Interviewer: A loop arginine stands out in this largely helical site on a Sel1 repeat family protein from Alphaproteobacteria.

The target is MMKKLLLGLTALTLWTAPAISAQEITECDRLASHGSDPDKIAPAVSESGMNKAAAQAACEAAVAKDPNNRRLRYQLGRAYFYDGKFDKALPHLEFAASAGGQQAQFVLGYIIDGGQGGVKKDLCKVEDLWVKSARQGRFAAQTSYPHHVVRGMFKGCRQQADNAEAQVFLDAAKKQAGDYYQKLLVSMLMEEFATYKAKK

The starting minibinder is MADLDFDDLLLRDLEDDDDDDDGDRDREESSDDEIDKFLELYEAFEAKDEPGGDDEFLEAAKELEKLFDELKKERRRER

What faces that arginine?

Designer: The binder's Glu46, which forms a salt bridge with target Arg138. All structures and effects here are computed, and none is confirmed by experiment.

Interviewer: Each mutant builds on the best design so far and is compared with it. What does Asp32Ser/Glu43Met do to the binder?

Designer: It is predicted to improve binding, and both edits stay. In helix 1, Ser32 trades a salt bridge with target Arg151 for hydrogen bonds to Arg151 and Glu192. Met43 removes a negative charge near target Asp113 and, though it loses a hydrogen bond to Ser144, adds Trp130 to its aromatic neighbours Phe106 and Tyr110. Either edit could be responsible.

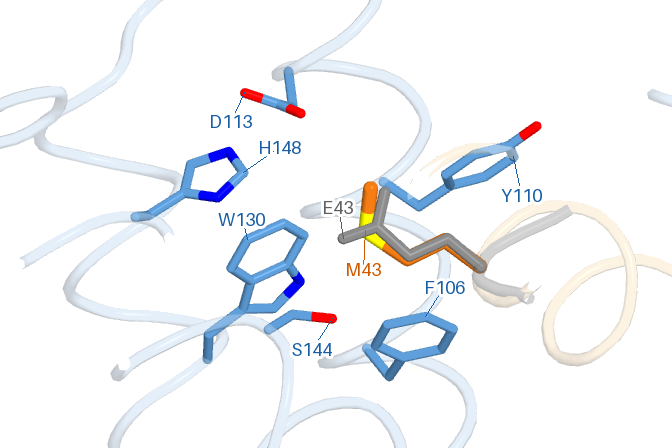
Glu43Met near target Phe106, Tyr110, Asp113 and Trp130, with the old side chain gray, the new one orange and target residues blue. Here and below, any dashes link polar atoms that lie close in one sampled model; the text goes by what most predictions agree on, which may be fewer bonds.

Interviewer: What about Tyr42Thr/Lys48Ile?

Designer: It ranks worse. Tyr42 lies against target Phe139, Gln182 and Leu185 and hydrogen-bonds to Gln182, whereas the shorter threonine reaches only Leu185. Ile48 stays beside target Glu47 and Tyr82 but loses backbone hydrogen bonds to Glu47 and Arg78. The two effects cannot be separated.

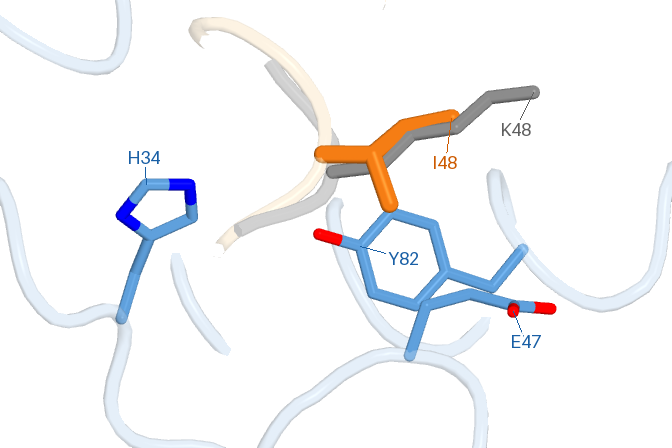
Lys48Ile beside target His34, Glu47 and Tyr82.

Interviewer: And Leu39His, in the middle of helix 1?

Designer: Computed binding goes down. Histidine keeps leucine's contacts with target Ser144, His147 and Leu185 and adds a hydrogen bond to Ser144. However, the binder shifts, and its Ile35 loses target His147 and Leu189. A polar ring probably fits this spot less well.

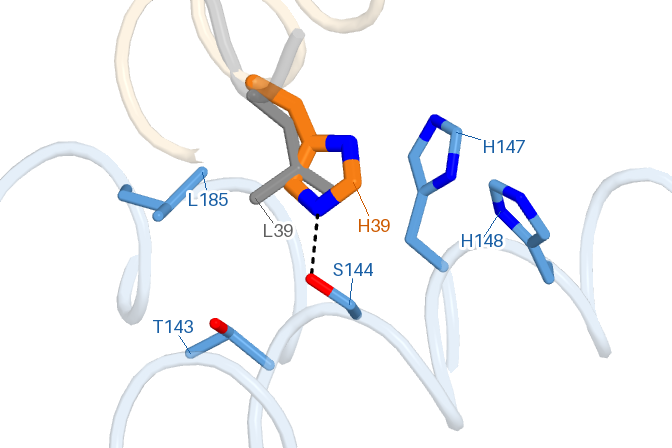
Leu39His among target Ser144, His147 and Leu185.

Interviewer: How does Asp36Ser/Phe38Met fare?

Designer: It gives a predicted loss. Ser36 still hydrogen-bonds to target His147 but gives up the salt bridge with Arg151. Met38 adds target Leu184 and Met188 to phenylalanine's partners, Tyr181 and Leu185, yet the binder moves and its Leu64 and Phe68 leave Leu184.

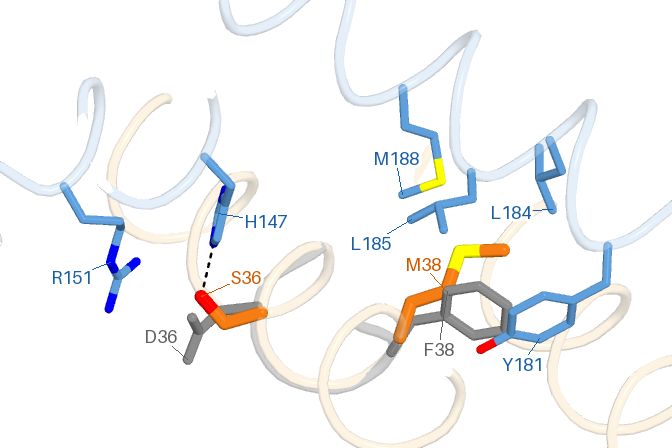
Asp36Ser/Phe38Met with target His147, Arg151, Tyr181 and Leu185.

Interviewer: What happens with Phe38Leu/Glu65Arg?

Designer: It is predicted to impair binding severely. Leu38 no longer rests on target Tyr181 and Leu185, making only a backbone hydrogen bond to Tyr181. In helix 2, Glu65 hydrogen-bonds to target Tyr180 and touches Leu184, while arginine finds no lasting partner. Both losses may contribute.

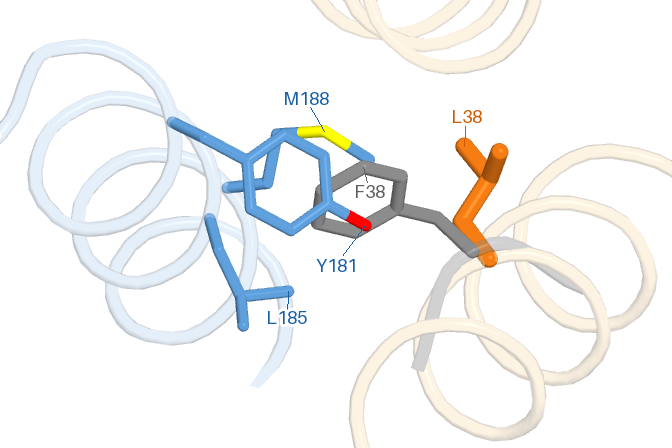
Phe38Leu near target Tyr181, Leu185 and Met188.

Interviewer: And Asp49Val, in the loop between the helices?

Designer: It ranks far worse. Asp49 sits against target His34 and hydrogen-bonds to the backbone of Gly35, which a valine side chain cannot do. The mutant has no reliable placement on the target, suggesting that this polar contact helps anchor the loop.

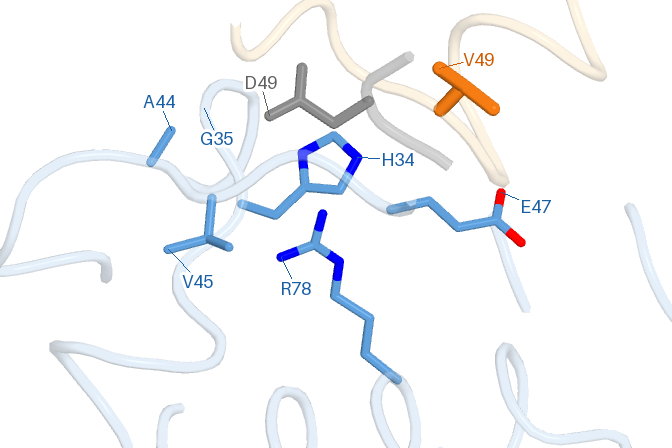
Asp49Val by target His34 and Gly35.

Interviewer: What does Phe6Ile/Ile35Ala do?

Designer: Computed binding falls sharply. In the N-terminal loop, Ile6 retains phenylalanine's contacts with target Lys174, Lys183 and Val186. Ile35 spans target His147, Met188, Leu189 and Glu192, but alanine reaches only Met188. That lost packing is the likelier cause, although neither edit appears alone.

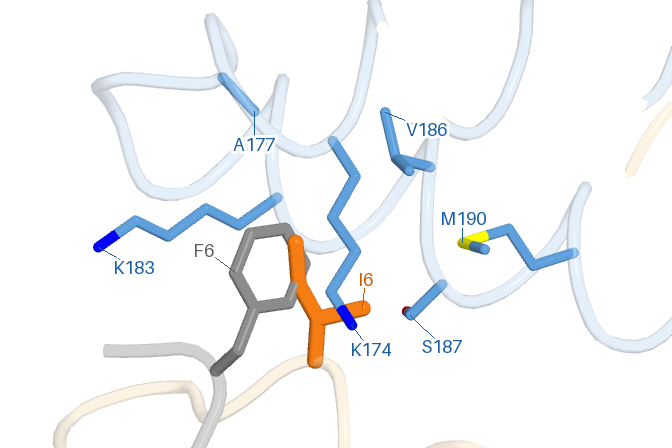
Phe6Ile near target Lys174, Lys183 and Val186.

Interviewer: What about Glu46Leu?

Designer: That is predicted to be strongly deleterious. Glu46 pairs with target Arg138, touches Phe106 and Ala140, and makes backbone hydrogen bonds to His34 and Arg138. With leucine, the binder's position becomes uncertain, so a hydrophobic side chain apparently cannot replace the charge pair.

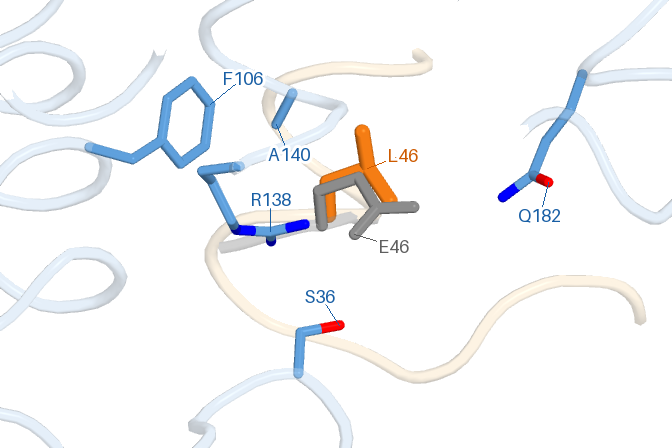
Glu46Leu near target Ser36, Phe106 and Arg138.

Interviewer: And Phe68Tyr, on helix 2?

Designer: It brings a predicted gain and joins the best design so far. Both rings cover target Leu184, Ser187 and Met188, and the hydroxyl makes no evident hydrogen bond. The binder's Leu4 and Phe6 pick up target Leu184 and Ser187, but the contacts offer no clear explanation.

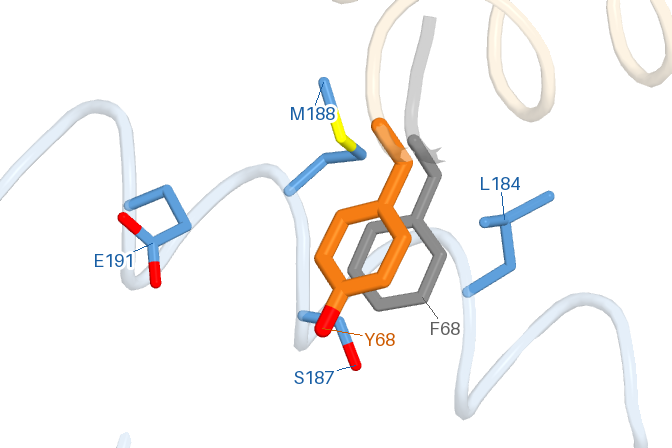
Phe68Tyr against target Leu184, Ser187 and Met188.

Interviewer: How does Lys48Gly compare?

Designer: It ranks much worse. Glycine forms backbone hydrogen bonds to target His34 and Tyr82, but loses lysine's packing against Glu47 and Tyr82 and the backbone bonds to Glu47 and Arg78. Its flexibility may also loosen the end of helix 1.

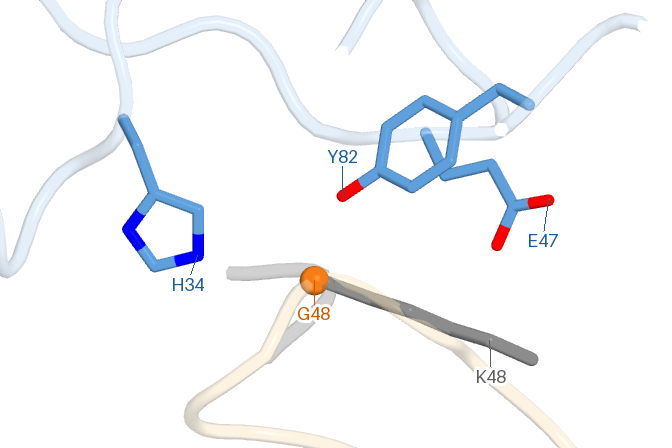
Lys48Gly beside target His34, Glu47 and Tyr82.

Interviewer: What about Phe38Met by itself?

Designer: The predicted loss is large. Methionine again touches target Tyr181, Leu184, Leu185 and Met188, while the binder's N-terminal loop loses contacts with target Tyr180, Lys183 and Val186. Reaching more neighbours seems a poor substitute for a rigid aromatic ring.

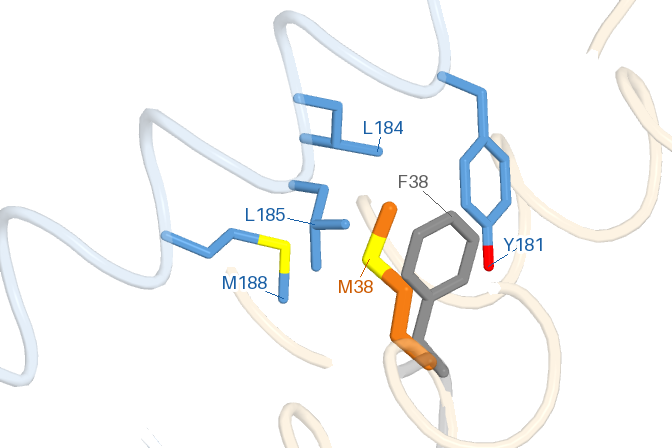
Phe38Met among target Tyr181, Leu184, Leu185 and Met188.

Interviewer: And Asp36Asn?

Designer: It is predicted to be neutral, so Asp36 stays. Asparagine loses the salt bridge with target Arg151 but still lies against it and hydrogen-bonds to His147. The charge appears dispensable.

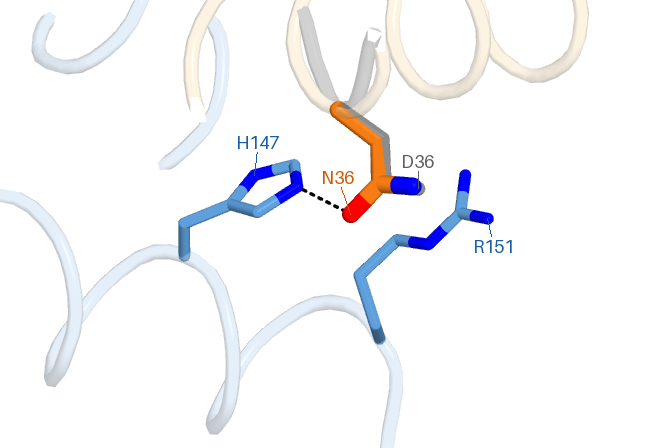
Asp36Asn with target His147 and Arg151.

Interviewer: What does Arg75Lys do, late in helix 2?

Designer: Computed binding is essentially unchanged, and Arg75 remains. Either positive side chain forms the salt bridge with target Glu191.

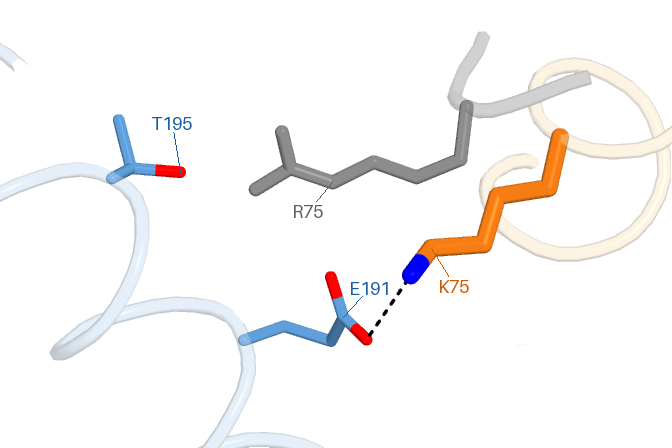
Arg75Lys near target Glu191 and Thr195.

Interviewer: How about Ser32Tyr/Glu46Arg?

Designer: It ranks far worse. Tyr32 replaces hydrogen bonds to target Arg151 and Glu192 with packing against them and Val150. Arg46 holds no consistent contact, and the binder shifts. Repulsion from target Arg138 is plausible, and leucine also fares badly without that salt bridge, but Tyr32 may share the blame.

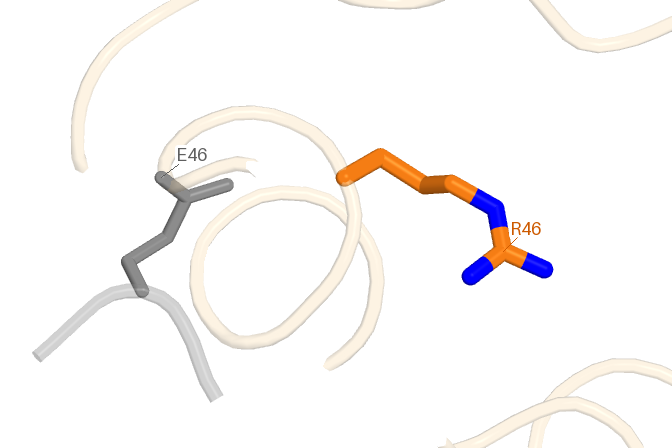
Glu46Arg, with the old binder overlaid on the new pose and no target residue near enough to draw.

Interviewer: And Ala47Val, near the end of helix 1?

Designer: Computed binding goes up, and the edit is carried forward. Valine preserves the backbone hydrogen bonds to target His34 and Tyr82, and extends alanine's contact with Tyr110 to Phe81 and Phe106. Its extra methyl groups probably fill spare room among these rings.

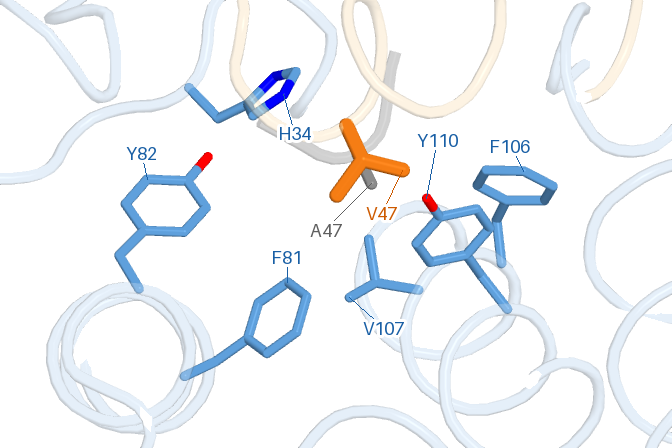
Ala47Val among target Phe81, Tyr82, Phe106 and Tyr110.

Interviewer: What does Asp36Asn do alongside Val47?

Designer: It ranks about the same and is not adopted. As before, the salt bridge with target Arg151 goes while the hydrogen bond to His147 survives.

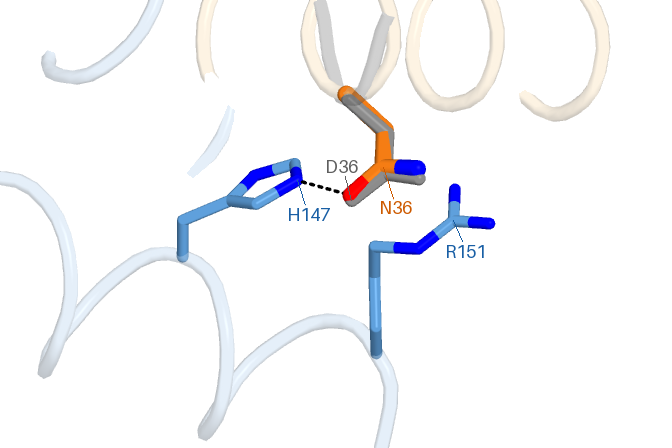
Asp36Asn beside target His147 and Arg151.

Interviewer: And Phe38Val?

Designer: It is predicted to impair binding greatly. Valine loses phenylalanine's hold on target Tyr181 and Leu185 and gains no stable contact. It is probably too short, and its branching suits a helix poorly.

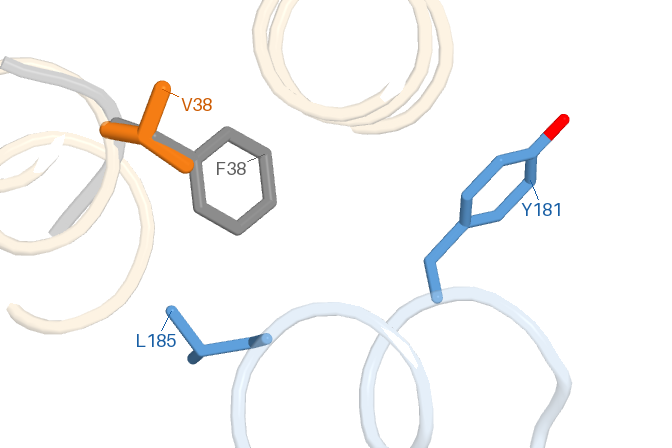
Phe38Val near target Tyr181 and Leu185.

Interviewer: Which design comes out best overall?

Designer: The one carrying Asp32Ser/Glu43Met/Ala47Val/Phe68Tyr, which ranks far better than the start and has a confidently predicted interface.

Its sequence is MADLDFDDLLLRDLEDDDDDDDGDRDREESSSDEIDKFLELYMAFEVKDEPGGDDEFLEAAKELEKLYDELKKERRRER

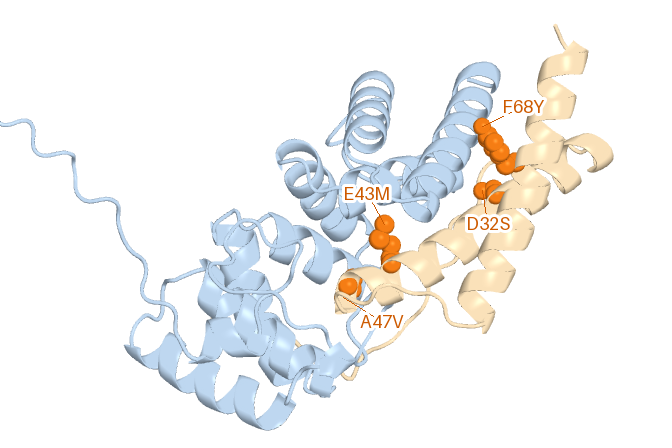
The final complex, with the target pale blue, the binder pale orange and the changed side chains as orange spheres.

Interviewer: So what does this target want from a binder?

Designer: The predictions favor hydrophobic packing along helix 1, flanked by polar anchors. Binder position 38 prefers phenylalanine against target Tyr181 and Leu185, 39 prefers leucine to histidine, and 47 prefers valine to alanine among the target's aromatic rings. Ile35, Tyr42, Ser32 and Met43 belong to the best design, though their support comes only from paired edits. On helix 2, the same caution applies to Glu65, while tyrosine is favored at 68, over target Met188.

The apparent anchors are binder Glu46, facing target Arg138, and binder Asp49, at the target's His34 and Gly35 loop. Position 36 accepts aspartate or asparagine, and 75 accepts arginine or lysine. The predictions argue against making the anchors hydrophobic, replacing the ring at 38 with an aliphatic chain, or putting glycine in place of Lys48.